User: Which surface does this nanobody cover on its target, a Planctomycetota gamma-butyrobetaine hydroxylase-like N-terminal domain-containing protein?

Target: MPATPTKLEKPSDDRLRITWSDGTLREYTVRELREACPCANCREKHGGPPAPSNELPVLQPGQGGPITLAAMRPAGNYAYNIEFSDGHDSGIYMFELLYRLGKPAE

Starting nanobody: QVQLVESGGGSVQPGESLRLSCQASGRLEDLHEMAWYRQAPGKQRELVARIDIDGVVEYGDSAWGRFTISRDNTRNTVYLQMTSLNVEDTAVYYCNGDDWNGDYPLGFRVYWGRGTQVTVSS

Predicted starting complex, target first:
């Protein structure tokens, strides 16, 4: 049914690779993951106008040093909590979201 | 809950050597990659050297030929031997490691030490 991760790899400090249960291999940049953060703060949940449903939080361009992963931890059996080198740790990345992100890898 | 503690920093003159140590609070064998990074004032943090659990080493451009990373699992310590130091090597040096295990989807955590200052000046 839904794809689940079977292997995690870190090909470099700024990349993540996931092998999925259907044999699909996907590679992600850490910046792409950070920009895709689905957490409440990144979605702006105050009573203002609704944010576009897939719009990512805007990271300021040109901020210093490369962003890297600090941790990934399972959240239930359906997601990862991902923590980044900028201290952001509130994103829960559903496996469905991760399966859609990134690019096919060899 | 791993802590990494650097030591061995200090002030030296150009041409001298220093050996940095990074002691892990747990079993070093539980950390797959270990590395040294440095950050000079006003610059981005950069890789100095990396060593994996199999002993495979990668050096950053500024370190190649002058610095040697080594790993001693029995002492839970990673070393950086620095020779032929020059003023451009002045920086805070940070120990880094991660518990990545590529065979399982259990995730990983990256650990950083607090850094040790190296100052090269005449």
């Amino acid at each position: 049914m839904p794809a689940t991760p079977t292997k995690l790899e870190k090909p470099s400090d700024d990349r993540l690779r996931i092998t999925w249960s259907d044999g699909t291999l996907r590679e992600y940049t850490v910046r792409e993951l950070r920009e895709a953060c689905p957490c409440a703060n990144c979605r702006e949940k105050h009573g203002g106008p609704p944010a576009p449903s897939n719009e990512l939080p805007v990271l300021q361009p040109g901020q210093g040093g490369p962003i890297t992963l600090a941790a990934m931890r399972p959240a239930g059996n359906y997601a990862y909590n991902i923590e980044f080198s900028d201290g952001h740790d509130s994103g829960i990345y559903m496996f469905e979201l991760l399966y859609r992100l990134g690019k096919p890898a060899e | 809950q791993v802590q990494l503690v650097e030591s061995g920093g200090g002030s030296v003159q150009p041409g001298e050597s220093l050996r940095l140590s990074c002691q892990a609070s747990g079993r070093l064998e539980d950390l797959h990659e270990m590395a040294w990074y440095r950050q000079a004032p006003g610059k981005q943090r950069e890789l100095v050297a990396r060593i994996d659990i199999d002993g495979v080493v990668e050096y950053g451009d500024s370190a190649w030929g002058r610095f040697t990373i080594s790993r001693d699992n029995t002492r839970n310590t990673v070393y950086l031997q620095m020779t032929s130091l020059n003023v451009e090597d002045t920086a805070v040096y940070y120990c880094n490691g991660d518990d990545w295990n590529g065979d399982y989807p259990l995730g990983f955590r990256v650990y950083w030490g607090r850094g040790t200052q190296v100052t090269v000046s005449s």

Reply: It covers the target's stretch from Pro5 to Asp13 and the neighbouring strand around Ala70 to Met72, mainly through CDR3. Numbering is sequential along each chain, without an antibody scheme. All structures, and all verdicts on binding, are computed rather than measured. Each trial edits the reference, the best nanobody so far.

User: The first trial changes leucine 106 to proline in CDR3, where leucine grazes target Met72 and Pro74. What happens?

Reply: Predicted binding is improved, making this the reference. Proline lies against target Pro5 through Leu8, and its backbone hydrogen-bonds to Tyr80. Its rigid ring may help seat the loop, although binder Trp100 loses a hydrogen bond.

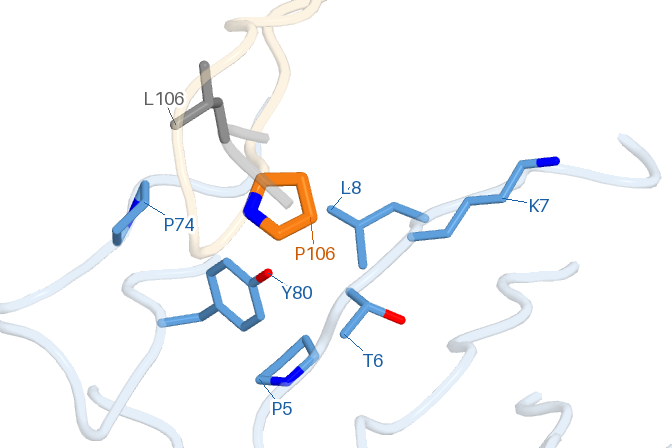
Leucine 106 to proline near target Pro5 to Leu8 and Tyr80, with the old side chain gray, the new orange and the target blue. Throughout, dashed lines are the polar contacts of just the one model drawn; the discussion ignores those that don't recur across predictions.

User: What about phenylalanine 108 to methionine? This CDR3 residue contacts target Leu8, Lys10, Leu69, Ala71 and Met72, pairing backbones with Met72.

Reply: Predicted affinity falls sharply, and no reliable binding pose emerges. Flexible methionine probably cannot fill this largely nonpolar patch as the flat ring does.

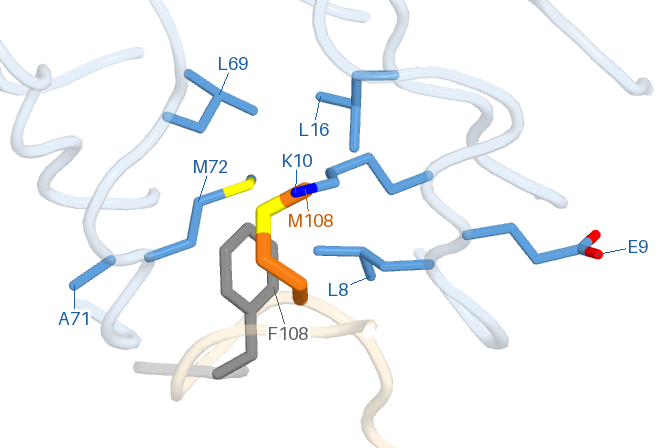
Phenylalanine 108 to methionine near target Leu8, Leu69 and Met72.

User: And proline 106 to asparagine with valine 110 to proline? Pro106 covers target Pro5 through Leu8; Val110 pairs backbones with target Ala70.

Reply: The modelled interaction gets much weaker, with no trustworthy pose. Proline lacks a backbone NH and could disrupt the Ala70 pairing, but either edit may be responsible.

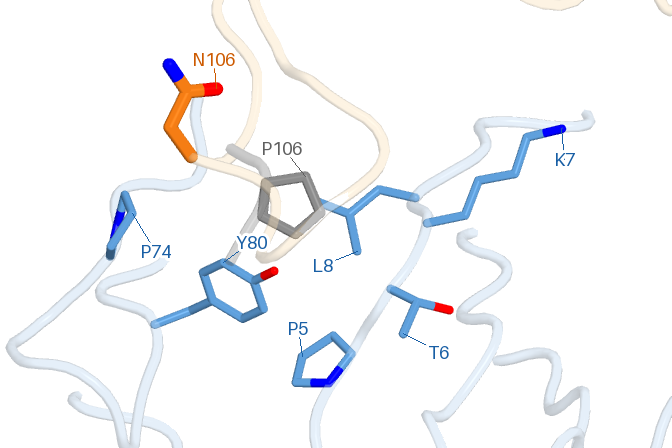
Proline 106 to asparagine near target Pro5 to Leu8.

User: Next come glutamate 33 to tyrosine in CDR1, plus aspartate 98 to glutamate, tryptophan 100 to isoleucine and arginine 109 to lysine in CDR3. Glu33 has no lasting contact, Trp100 covers target Leu8 to Lys10, and Asp98 and Arg109 form salt bridges with target Lys10 and Glu83, respectively.

Reply: Predicted affinity rises, and all four enter the reference. Both salt bridges persist, while neither Tyr33 nor Ile100 steadily touches the target, so the contacts leave the gain unexplained.

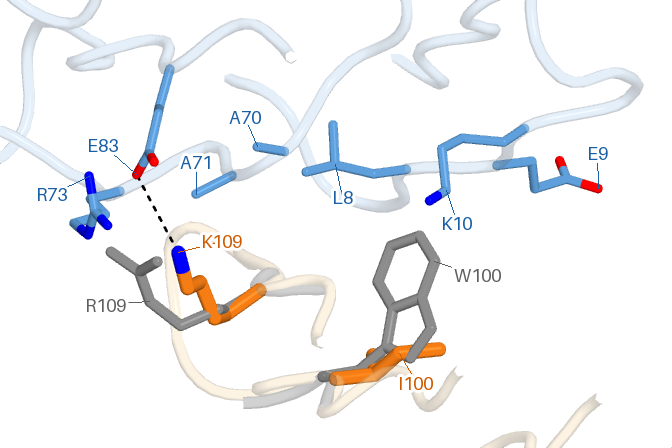
Arginine 109 to lysine and tryptophan 100 to isoleucine near target Glu83 and Leu8 to Lys10.

User: How does methionine 34 to valine fare? This CDR1 residue has no steady target contact.

Reply: Predicted binding is essentially unchanged, and valine makes no contact either. Methionine stays.

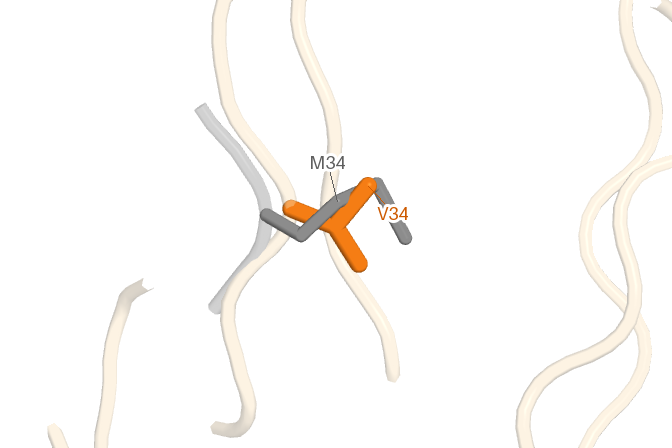
Methionine 34 to valine, with no target residue close enough to draw.

User: Take aspartate 99 to phenylalanine, tyrosine 104 to glycine, proline 106 to leucine and lysine 109 to arginine, all in CDR3. Asp99 lacks steady contacts; the others touch target Thr4, Pro5 through Leu8, and Glu83, respectively.

Reply: This variant is predicted to bind more weakly and is dropped. The Thr4 contacts vanish, and Leu106 misses Pro5 while keeping proline's other partners. Undoing the earlier proline gain is one plausible cause.

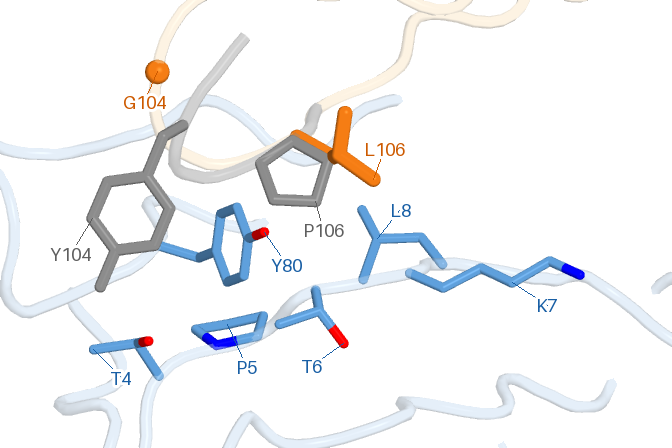
Proline 106 to leucine and tyrosine 104 to glycine near target Thr4 to Leu8.

User: What does valine 110 to alanine do, given valine's packing and backbone bond with target Ala70?

Reply: Predicted affinity holds about level, so the reference stands. Alanine keeps both contacts, suggesting that valine's extra carbons add little.

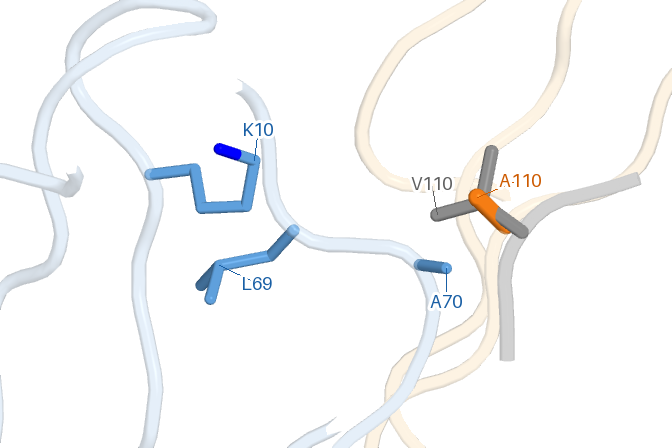
Valine 110 to alanine beside target Leu69 and Ala70.

User: Consider tyrosine 104 to glycine, phenylalanine 108 to tryptophan, lysine 109 to arginine and valine 110 to aspartate. The old residues touch target Thr4, the Leu69/Met72 patch, Glu83 and Ala70, respectively.

Reply: Predicted binding is greatly reduced, leaving no dependable pose. Tryptophan may be too bulky, or aspartate's charge may suit Ala70 poorly; the trial cannot separate these.

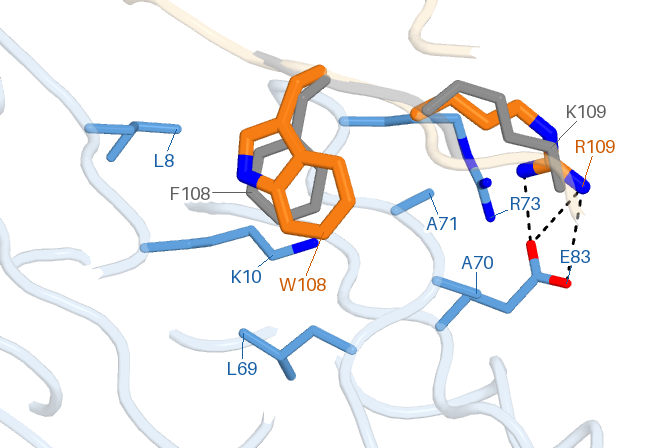
Phenylalanine 108 to tryptophan and lysine 109 to arginine near target Leu69 to Ala71 and Glu83.

User: And glycine 107 to isoleucine, lysine 109 to arginine and valine 110 to alanine? Gly107 skims target Leu8, Met72 and Pro74, Lys109 contacts Ala71 and Glu83, and Val110 pairs with Ala70.

Reply: Predicted affinity is much higher, and this becomes the reference. The pose shifts: Ile107 rests on target Pro74, binder Tyr33 packs against target Lys10 and hydrogen-bonds to its backbone, and binder Tyr37 bonds to Asp13. Arg109 loses the Ala71 and Glu83 contacts. Since Ala110 alone changes little, isoleucine's nonpolar contact is a plausible contributor, though never isolated.

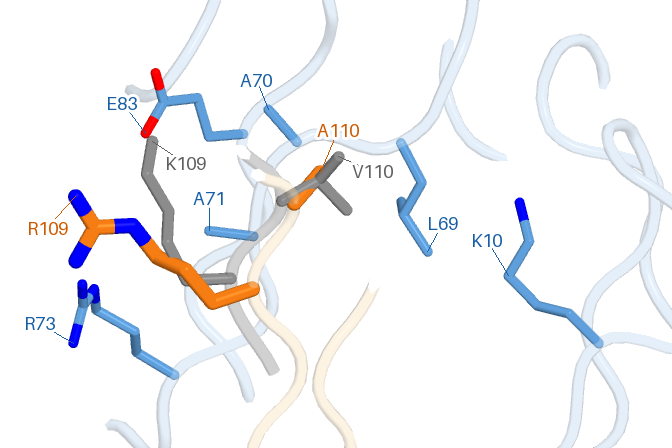
Lysine 109 to arginine and valine 110 to alanine near target Ala70, Arg73 and Glu83.

User: What about proline 105 to methionine with proline 106 to glutamate? Pro105 touches target Pro5, Pro74, Tyr80 and Phe95, while Pro106 covers Pro5 through Leu8.

Reply: The modelled interaction is about as strong, and the prolines stay. Their packing disappears, but Glu106 forms a salt bridge with target Arg73 and binder Asn101 reaches Leu8, which may compensate.

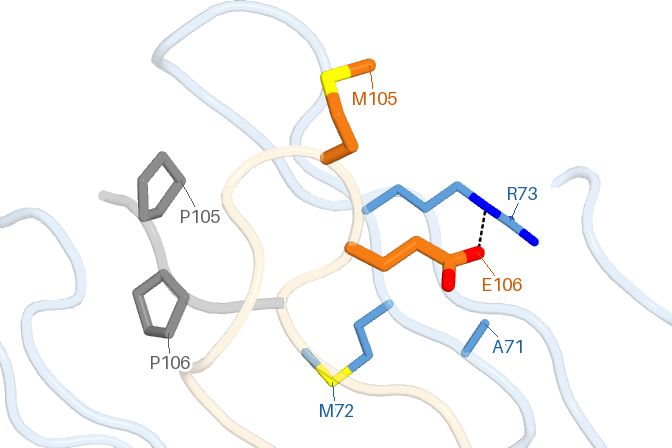
Proline 106 to glutamate and proline 105 to methionine near target Ala71 to Arg73, with the old binder overlaid on the new pose.

User: Now take aspartate 30 to serine, tyrosine 33 to glutamate, glutamate 58 to aspartate and alanine 110 to leucine. Asp30 lacks steady contacts, Tyr33 holds target Lys10, Glu58 in CDR2 meets Ser12 and Asp13, and Ala110 pairs with Ala70.

Reply: Predicted affinity drops steeply. Positions 33 and 58 lose their contacts, and Leu110 keeps only the backbone bond. A looser hold on target Lys10 to Asp13 may explain it.

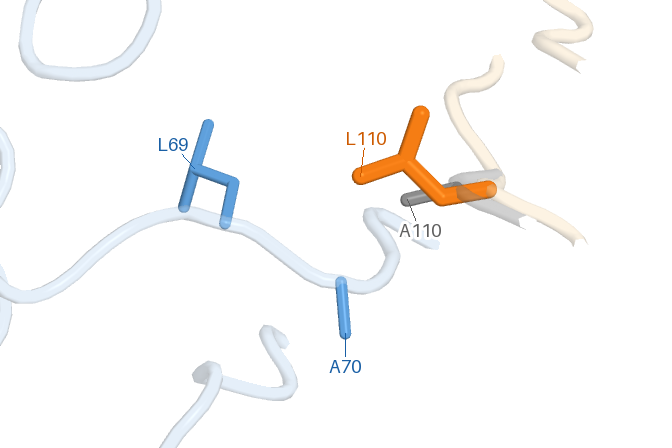
Alanine 110 to leucine beside target Leu69 and Ala70.

User: How about glutamate 29 to serine with tyrosine 104 to glycine? Glu29 in CDR1 has no lasting contact; Tyr104 hydrogen-bonds to target Thr4.

Reply: The design is predicted to bind more tightly and becomes the reference. Ser29 makes no steady contact and Gly104 only brushes target Pro5. The contacts don't explain the gain, but the Thr4 bond appears dispensable.

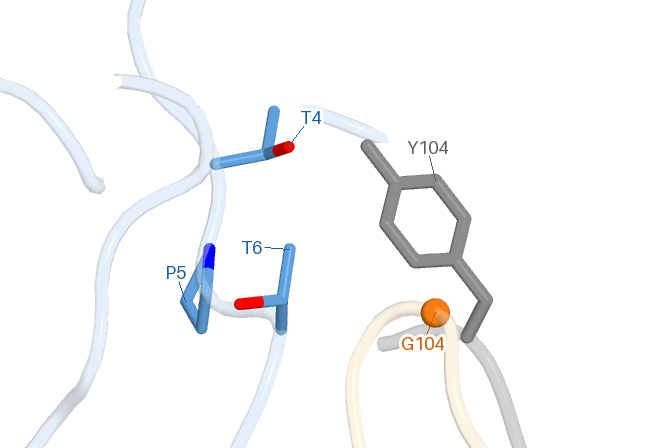
Tyrosine 104 to glycine near target Thr4 to Thr6.

User: Next are isoleucine 100 to phenylalanine, proline 105 to valine, proline 106 to serine and phenylalanine 108 to lysine. Ile100 touches target Leu8, the prolines meet Pro5 and Tyr80, and Phe108 fills the Leu69/Met72 patch.

Reply: The modelled interaction gets far weaker, without a credible pose. Putting lysine's charge into that nonpolar patch is a likely cause, though the other edits may contribute.

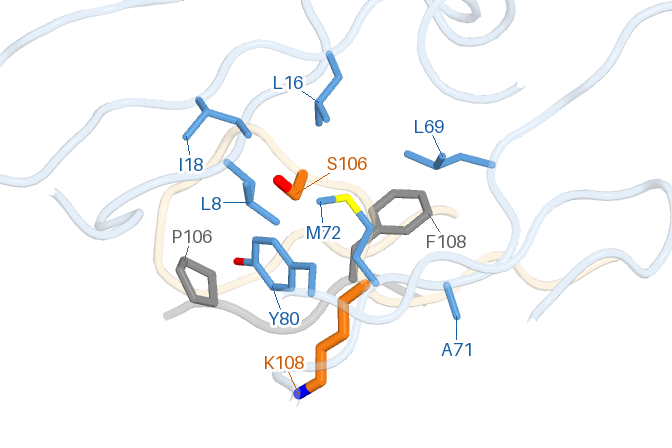
Phenylalanine 108 to lysine and proline 106 to serine near target Leu8, Met72 and Tyr80, with the variant overlaid on the reference pose.

User: And tyrosine 33 to glutamate with aspartate 103 to glutamine? Tyr33 holds target Lys10; Asp103 in CDR3 grazes Thr6.

Reply: Predicted binding is much reduced. Neither new residue makes steady contact, and binder Tyr37 and Leu47 lose target Asp13. Removing tyrosine seems the likelier cause, since Asp103 touches so little.

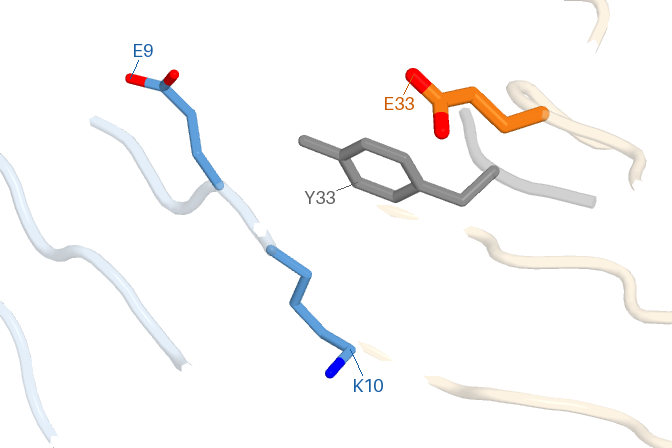
Tyrosine 33 to glutamate beside target Glu9 and Lys10.

User: What of tyrosine 33 to glutamate, isoleucine 100 to leucine, proline 105 to leucine and phenylalanine 108 to leucine? The old residues contact target Lys10, Leu8, the Pro74/Phe95 area and the Leu69/Met72 patch, respectively.

Reply: Predicted affinity is far lower. Glu33 and Leu100 only skim their partners, Leu105 loses Pro5 and Tyr80, and Leu108 loses Leu69 to Ala71. Thinner packing at several sites probably adds up.

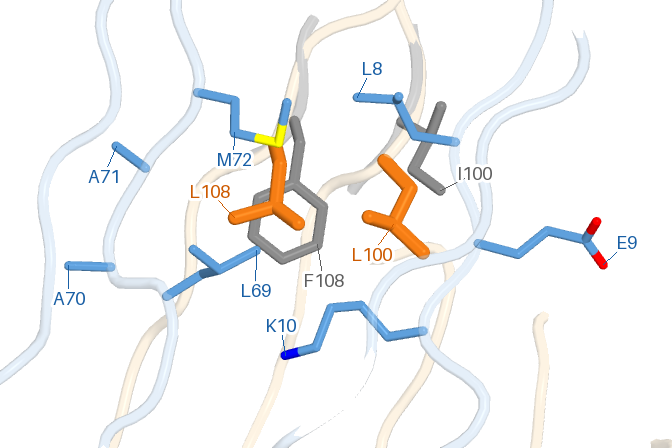
Phenylalanine 108 to leucine and isoleucine 100 to leucine near target Leu8, Leu69 and Met72.

User: And tyrosine 33 to arginine with glutamate 58 to arginine? These touch target Lys10 and the Ser12/Asp13 loop, respectively.

Reply: This variant is predicted to bind much more weakly. Arg33 keeps the backbone hydrogen bond but loses the packing, and Arg58 only grazes target Pro11. Extra positive charge near target Lys10 may also hurt.

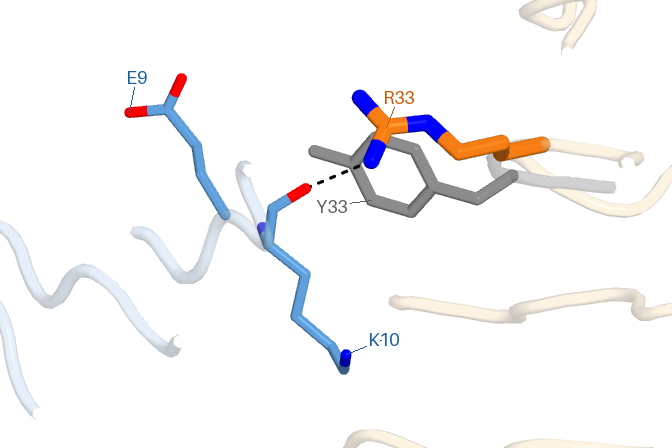
Tyrosine 33 to arginine beside target Glu9 and Lys10.

User: Which design is best overall?

Reply: The reference carrying Ser29 and Gly104, which has a confidently modelled interface and is predicted to bind far more tightly than the start. It also retains Tyr33, Glu98, Ile100, Pro106, Ile107 and Ala110, with Arg109 restored.

Final nanobody: QVQLVESGGGSVQPGESLRLSCQASGRLSDLHYMAWYRQAPGKQRELVARIDIDGVVEYGDSAWGRFTISRDNTRNTVYLQMTSLNVEDTAVYYCNGEDINGDGPPIFRAYWGRGTQVTVSS

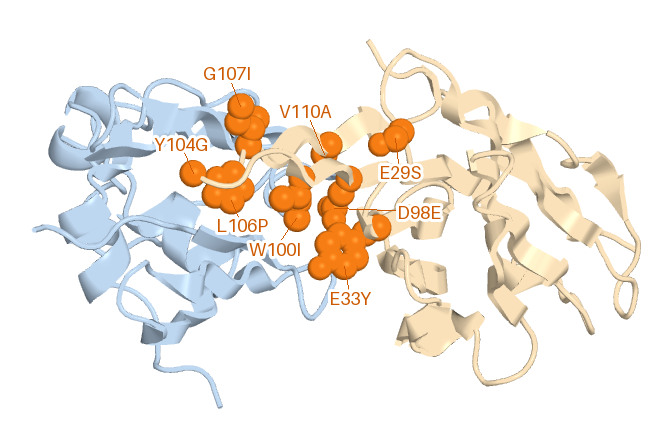
The whole final complex, with the target pale blue, the binder pale orange and changed side chains as orange spheres.

User: What does this target want from a binder?

Reply: The predictions favor phenylalanine at binder position 108, against target Leu69 to Met72, and alanine or valine at 110, preserving the backbone pairing with Ala70. They favor tyrosine at 33 and an acidic residue at 98 around target Lys10, with binder Tyr37, Arg50 and Glu58 along the Ser12/Asp13 loop. Prolines at 105 and 106 and isoleucine at 107 suit the surface around target Pro5, Pro74 and Tyr80, although methionine and glutamate together can replace the prolines.

They disfavor replacing Phe108, putting a charged residue at 33 in this pose, or placing proline, aspartate or leucine at 110. Of these warnings, only methionine at 108 rests on a single edit; the rest are inferred from combinations.